# A nanobody against an enterococcal FeS cluster biogenesis protein

The target was an FeS cluster biogenesis domain-containing protein from Enterococcus, possibly a single domain of it. Its site combined helices, strands and loops, with nonpolar side chains lying among charged ones.

Target sequence: MELSISSEAQAVIQAKLKTGDRLLLDNEDGHGPFVDHAVSCQLNSGFRLLLVSEAIDAELLADYSIQLPTEIGPVFVKPSGTFLLDAVNCLMIEPSYKRLQLKSDGGILSPNIPIIRKEREDIG

Starting nanobody: EVQLVESGGGLVQAGGSLRLSCAASGSLSGISWEGWYRQAPGKQRVVVASINSDGLIFYSNSVKGRFTISRDNAKNTVYLQMNSLKPEDTAVYYCWLMKRTFRNYWGQGTQVTVSS

Predicted complex (target, then binder):
Amino acid sequence: MELSISSEAQAVIQAKLKTGDRLLLDNEDGHGPFVDHAVSCQLNSGFRLLLVSEAIDAELLADYSIQLPTEIGPVFVKPSGTFLLDAVNCLMIEPSYKRLQLKSDGGILSPNIPIIRKEREDIG
Amino acid sequence: EVQLVESGGGLVQAGGSLRLSCAASGSLSGISWEGWYRQAPGKQRVVVASINSDGLIFYSNSVKGRFTISRDNAKNTVYLQMNSLKPEDTAVYYCWLMKRTFRNYWGQGTQVTVSS
């Protein structure tokens, strides 16, 4: 299983990154430390890119056990998220709305991936 | 605790080569990623090269083909061979290690300066 990041997507993500952030390609399956309880429906196709501050306790990330190397460092995925991926996947910027999008050799897996920072203050 | 000590930085002319070393000590179980980041003046720290516990290697596009990362497991040392250096490679280079628990460890940094 591979994940690549286009040059345009790298620039967008890196502009939001801080030193020590952990990158999570997070499937919103209703489980884990970052569940957004305020959202009653899945407005995207179930993936977010989480930029998780180094200040957040590492034990909260234990479920993200799958590690994918990328052009901007390791990206972590829950085992449940791997069932939503293909053998070869790419994060890219779609040309119409300039949104981060996840594609594979089989087509678009997630048409809009929000990039969300998680700081220590965001953990309740 | 993990301690990381970099060495091998310095001043070099464009086109030259340098070899960085990062010696790791302390609690070395559970390593998932090791590598090198760099920070140019006024810029954020970005990845240069990384190697995971399975031996998979990744390079940023700006250094691919010019830099080589390697690891000596017996010495707990990670190397960065930097060839064909350019002025844009000028930065503080930081050794980096992440454990499977997501804990990051950083070296103190070593300056690399590439003169034109």
């Amino acid at each position: 299983m591979e994940l690549s990041i286009s040059s345009e997507a790298q620039a967008v993500i890196q502009a939001k990154l801080k030193t020590g952030d952990r990158l999570l390609l997070d499937n919103e399956d209703g489980h884990g430390p970052f569940v957004d309880h305020a959202v009653s429906c899945q407005l995207n196709s179930g993936f977010r890119l989480l930029l998780v501050s180094e200040a957040i306790d590492a034990e909260l990330l234990a479920d993200y056990s799958i590690q994918l190397p990328t052009e901007i460092g390791p990206v972590f995925v829950k085992p449940s998220g791997t069932f939503l991926l293909d053998a070869v996947n790419c994060l890219m910027i779609e040309p119409s709305y300039k949104r981060l999008q996840l594609k594979s050799d089989g087509g678009i897996l997630s048409p809009n991936i929000p990039i969300i920072r998680k700081e220590r203050e965001d953990i309740g | 605790e993990v301690q990381l000590v970099e060495s091998g930085g310095g001043l070099v002319q464009a086109g030259g080569s340098l070899r960085l070393s990062c010696a790791a000590s302390g609690s070395l179980s559970g390593i998932s990623w090791e590598g090198w980041y760099r920070q140019a003046p006024g810029k954020q720290r970005v990845v240069v090269a990384s190697i995971n516990s399975d031996g998979l290697i990744f390079y940023s596009n700006s250094v691919k083909g010019r830099f080589t990362i390697s690891r000596d497991n017996a010495k707990n040392t990670v190397y960065l061979q930097m060839n064909s250096l350019k002025p844009e490679d000028t930065a503080v280079y930081y050794c980096w290690l992440m454990k499977r628990t997501f804990r990051n460890y950083w070296g103190q940094g070593t300056q690399v300066t590439v003169s034109s």

Residues were numbered sequentially along each chain, without an antibody numbering scheme. All structures and binding changes were computed, and none was measured in the laboratory.

At the outset, the binder's CDR3 loop lay against the target's R22, L61, Y64 and F76. CDR1, CDR2 and part of the framework covered the target stretch from Q67 to P74. Each step edited the best design so far and was compared with it.

## CDR3 and CDR1 at the target's strands

The first step changed W to F at position 96 and F to W at position 102, and predicted binding was far weaker. These CDR3 residues had rested on the target's P74 and on its R22, L61, Y64 and F76, respectively. The variant could not be placed reliably, so lost coverage at 96 and crowding at 102 both remained possible causes.

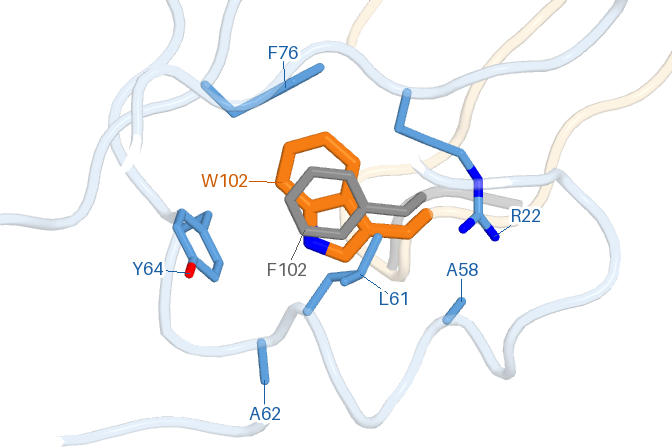
F to W at position 102, overlaid on the earlier pose near target R22, L61, Y64 and F76, with the old side chain gray, the new one orange and target residues blue. The close-ups each come from a single predicted structure, whose polar contacts are dashed; a bond that most other predictions lack is treated as absent in the text.

Changing W to I at position 33, in CDR1, together with F to L at position 102 was expected to enhance affinity greatly. I33 kept the tryptophan's contact with target P74 but gave up Q67 and P69. L102 lay against target R22, L61 and F76, adding a backbone hydrogen bond to R22. The pose shifted, and the binder's S32 and R45 formed hydrogen bonds to target Q67 and T19. Smaller nonpolar side chains may have let the binder settle more closely, though neither edit could be credited alone. Both were carried forward.

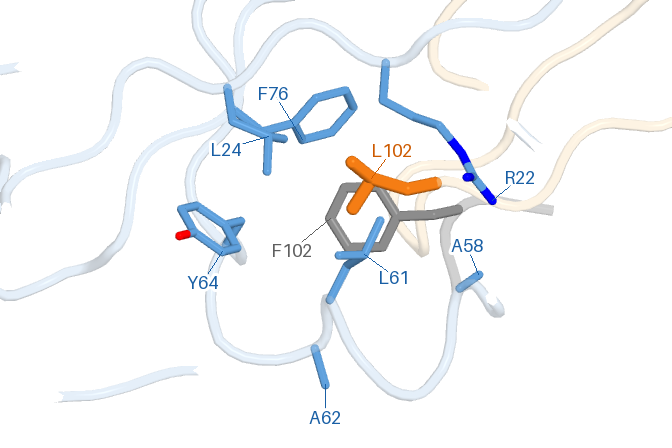
F to L at position 102, beside target R22, L61, Y64 and F76.

An edit of K to L at position 99, in CDR3, was predicted to be neutral. The lysine had only grazed target F76 and the leucine made no lasting contact, suggesting that this side chain contributed little. K99 stayed.

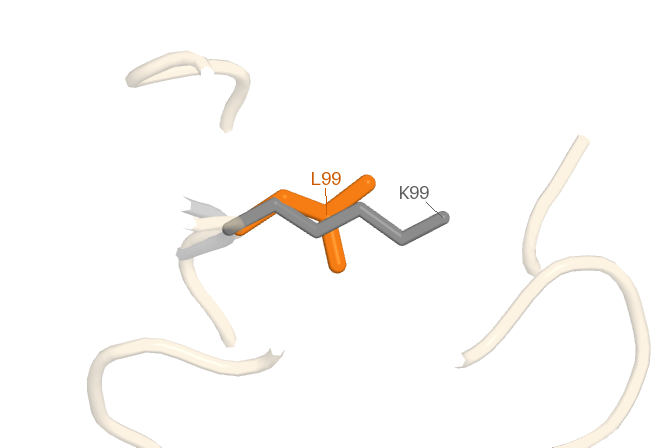
K to L at position 99, with no target residue close enough to be drawn.

## CDR2 and the target's T70 loop

With L to Y at position 56, predicted binding was much weaker. This CDR2 side chain moved from target T70 to P69, while the binder's distant N104 lost its hydrogen bond to target E54. The larger ring may have disturbed the seating of the whole binder, and it was not kept.

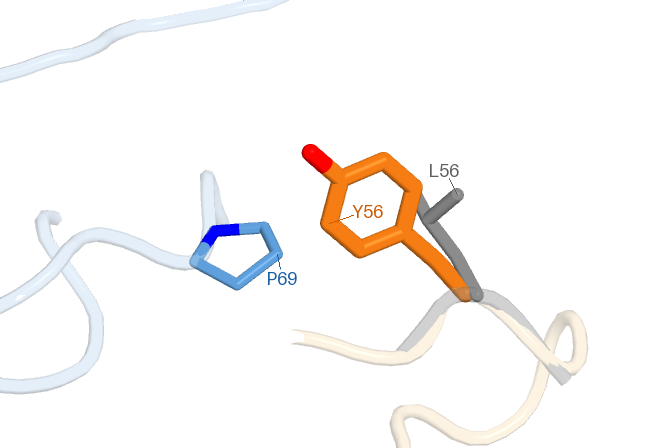
L to Y at position 56 near target P69, with the old binder overlaid on the new pose.

The next step paired F to Y at position 58 with T to K at position 101 and was predicted to be strongly deleterious. The binder's F58, in CDR2, had lain against target Q14 and I72, while T101, in CDR3, had skimmed target A58. No dependable pose emerged to show whether the added hydroxyl or the added charge mattered more. Both were dropped.

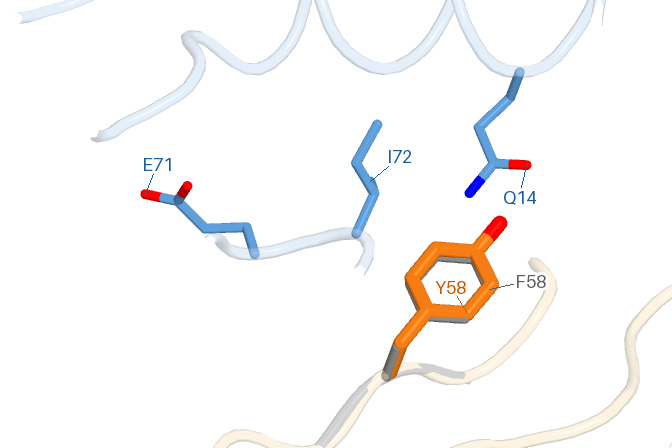
F to Y at position 58, overlaid on the earlier pose near target Q14, E71 and I72.

## CDR3 beside the acidic helix

Replacing R with F at position 103 was expected to reduce affinity sharply. The CDR3 arginine had only brushed target R22, D57, A58 and E59, and the variant had no reliable pose. Such light contacts did not explain the loss, although a positive charge plausibly suited this acidic neighborhood. R103 remained.

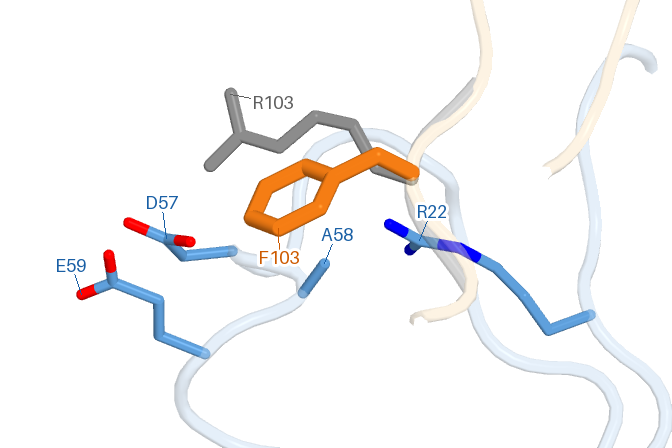
R to F at position 103, overlaid on the earlier pose near target R22, D57, A58 and E59.

Predicted binding was also far weaker after L to V at position 56 and R to K at position 103. The shorter V56 no longer reached target T70, K103 only grazed target A58, and the binder's D54 left target P69. Lysine preserved the charge, so reach or shape may have mattered at either position. Neither edit was retained.

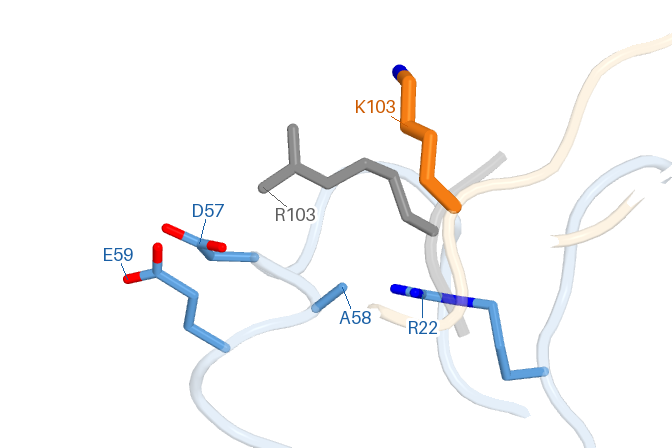
R to K at position 103, near target R22, D57, A58 and E59.

An edit of N to R at position 104, in CDR3, was predicted to be highly deleterious. The asparagine had formed hydrogen bonds to target E54 and the backbone of G20, whereas the variant could not be positioned with confidence. Arginine might seem a natural partner for glutamate, but it was probably too long to reproduce the compact amide's geometry. N104 was kept.

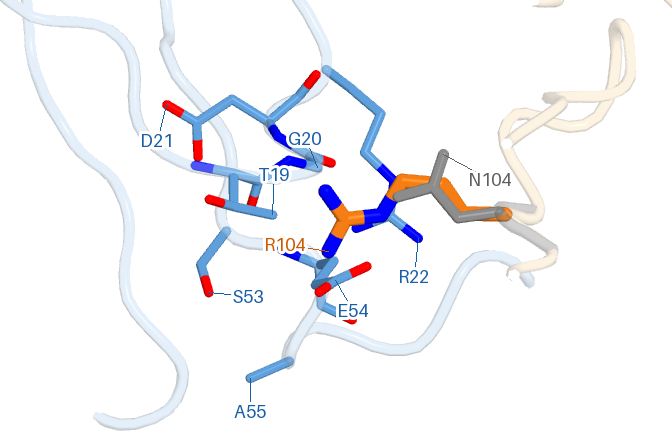
N to R at position 104, overlaid on the earlier pose near target G20, R22 and E54.

Together, R to S at position 100 and T to P at position 101 were expected to enhance affinity. The binder's R100 had made glancing contact with target S65, Q67 and F76, and serine made none that persisted. P101 settled against target E59 and A62, where threonine had merely skimmed A58. Proline may have stiffened CDR3 in a useful shape, but its effect was not isolated. As the pose shifted, the binder's I33 moved from target P74 to Q67. This became the best design so far.

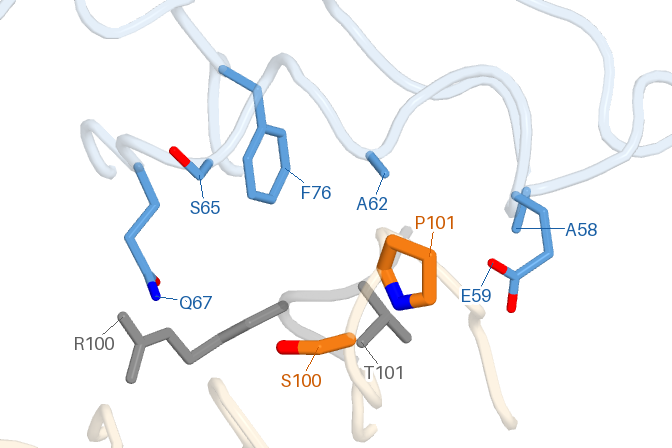
T to P at position 101 and R to S at position 100, near target E59, A62, Q67 and F76.

## The Q67 strand and the patch around L61

Combining I to F at position 33 with L to I at position 102 made predicted binding much weaker. F33 spread over target Q67, P69 and P74, while I102 kept the backbone bond to target R22 but lost Y64. Elsewhere, the binder's N61 and N104 lost hydrogen bonds to target E71 and G20. Broader contact at one position evidently did not ensure a better overall fit, and the pair was discarded.

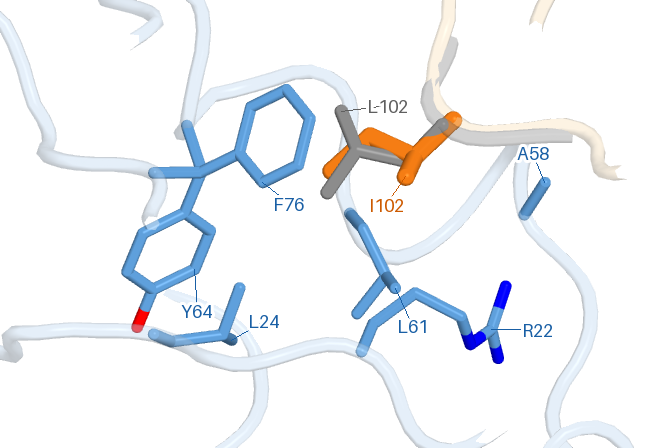
L to I at position 102, beside target R22, L61, Y64 and F76.

The edits N to T at position 52, in CDR2, and R to K at position 103 were predicted to be deleterious. T52, like the asparagine, only brushed the target near Q67. The binder's R103 had by now formed a salt bridge with target E59, which K103 lacked despite still lying on A58. That loss was a plausible cause, though the accompanying edit left it uncertain. Neither was adopted.

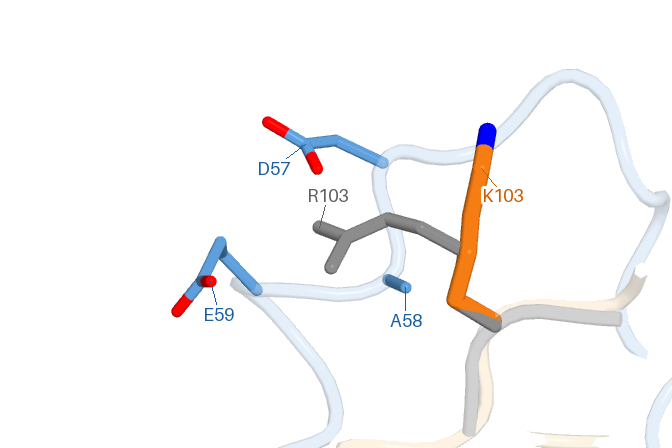
R to K at position 103, near target D57, A58 and E59.

A large reduction in affinity was expected from F to W at position 58 with L to G at position 102. The binder's F58 had covered target P69, T70 and E71, and L102 had filled the patch around target L61. The variant had no trustworthy pose. Glycine would have emptied that patch and tryptophan may have crowded the loop, and both were set aside.

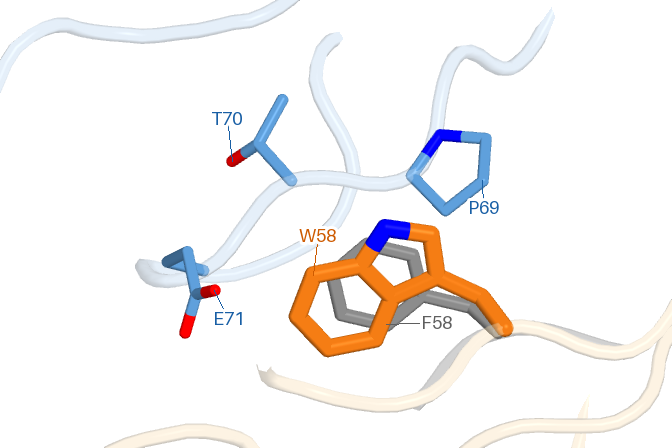
F to W at position 58, overlaid on the earlier pose near target P69, T70 and E71.

When I to F at position 33 came with L to K at position 102, predicted binding was far weaker. F33 added contact with target P74, and K102 formed hydrogen bonds to the backbone of target L61 and Y64. However, the binder's N61 lost its bond to target E71, and R103 left target A58. The new bonds may not have repaid the cost of burying a charge, although F33 could equally have been responsible. Neither edit was kept.

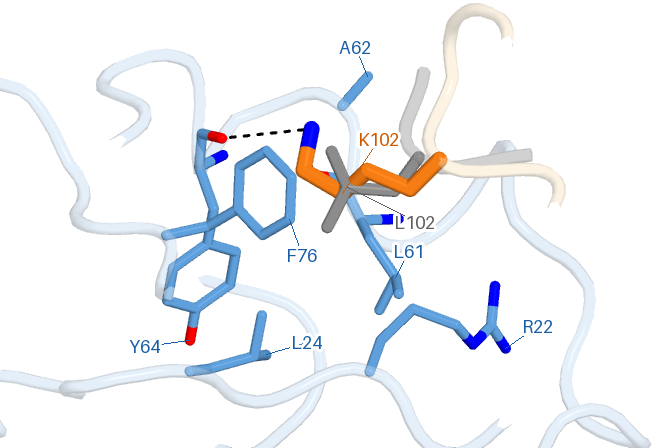
L to K at position 102, beside target R22, L61, Y64 and F76.

On its own, I to R at position 33 was predicted to be strongly deleterious. Isoleucine had rested on target Q67, and the arginine variant could not be placed reliably. A long, charged side chain probably fitted poorly against this strand, so I33 stayed.

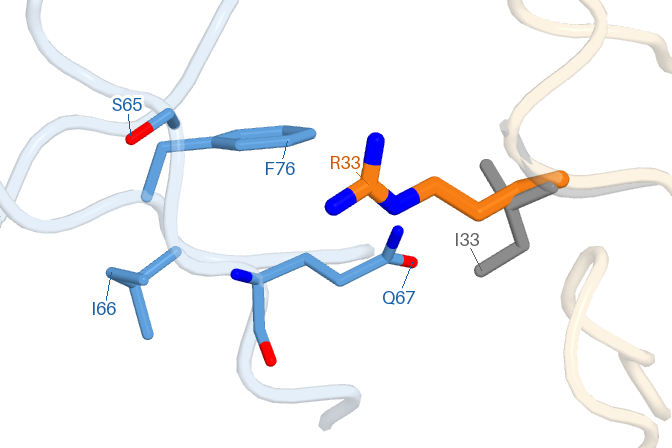
I to R at position 33, overlaid on the earlier pose near target S65, Q67 and F76.

## The two flanks of the site

The edit R to G at position 103 was expected to reduce affinity greatly. It removed the side chain that lay on target A58 and paired with E59, and no convincing pose remained. Lost charge pairing and a looser loop were both plausible reasons. Arginine was retained.

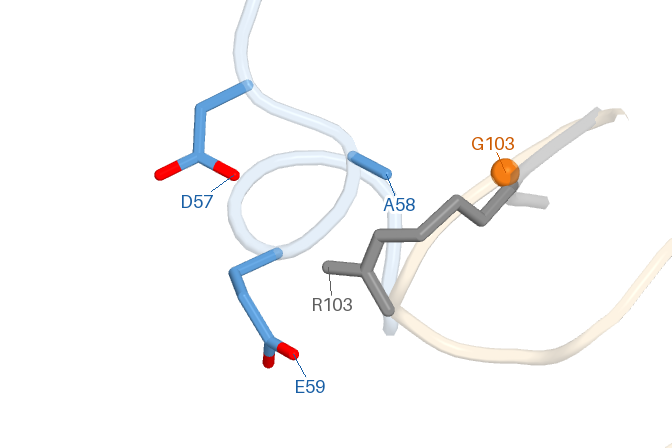
R to G at position 103, overlaid on the earlier pose near target D57, A58 and E59.

After F to T at position 58, predicted binding was stronger. The ring had covered target P69, T70 and E71, whereas threonine touched only T70. The binder's I33 regained target P74, and its framework Q44 traded a hydrogen bond to target Q14 for bonds to T19, although other contacts with target E71 were lost. The smaller side chain may have allowed better seating elsewhere, and the edit was carried forward.

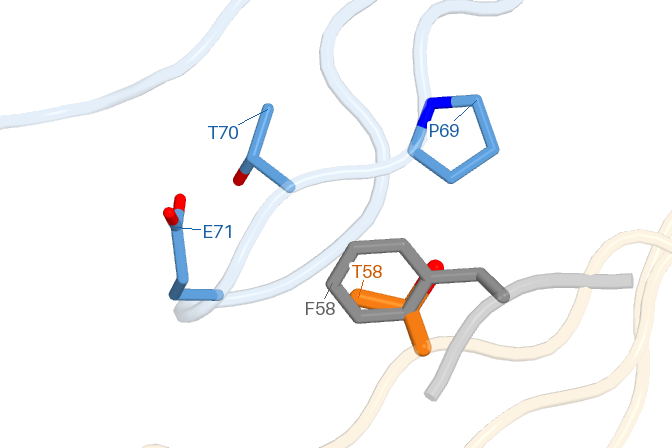
F to T at position 58, near target P69, T70 and E71.

## The whole interface

The best design overall carried I33, T58, S100, P101 and L102. Its predicted binding was far stronger than that of the starting nanobody, and its interface was modelled with confidence.

Final nanobody: EVQLVESGGGLVQAGGSLRLSCAASGSLSGISIEGWYRQAPGKQRVVVASINSDGLITYSNSVKGRFTISRDNAKNTVYLQMNSLKPEDTAVYYCWLMKSPLRNYWGQGTQVTVSS

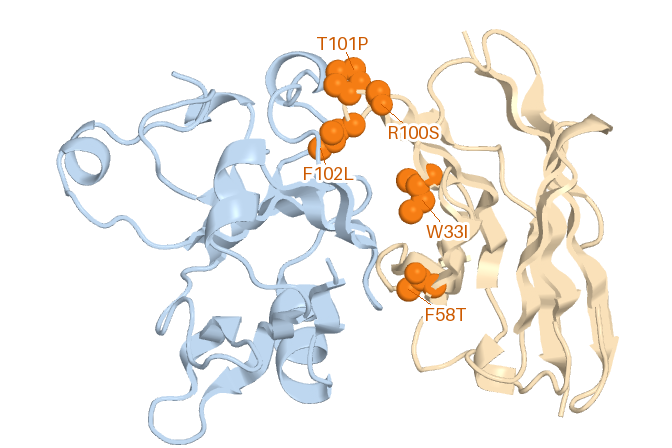
The final complex, with the target pale blue, the binder pale orange and side chains that differ from the start shown as orange spheres.

The predictions favored a binder anchored through CDR3. Leucine at 102 suited the target's R22, L61, Y64 and F76, and proline at 101, introduced with serine at 100, rested on target E59 and A62. Arginine was preferred at 103, where it finally paired with target D57, as was a short amide at 104 for target G20 and E54. The binder's W96 and M98 covered target P74 and F76, while its framework Q44 and R45 bonded to target T19.

Along the target's Q67 to P74 stretch, the predictions favored modest side chains: isoleucine at 33, leucine at 56 and threonine at 58. They argued against arginine at 33 or 104, tyrosine at 56 and giving up arginine at 103. Aromatic rings at 33, 58 and 102 also looked best avoided, although only at 58 was that shown by a single edit.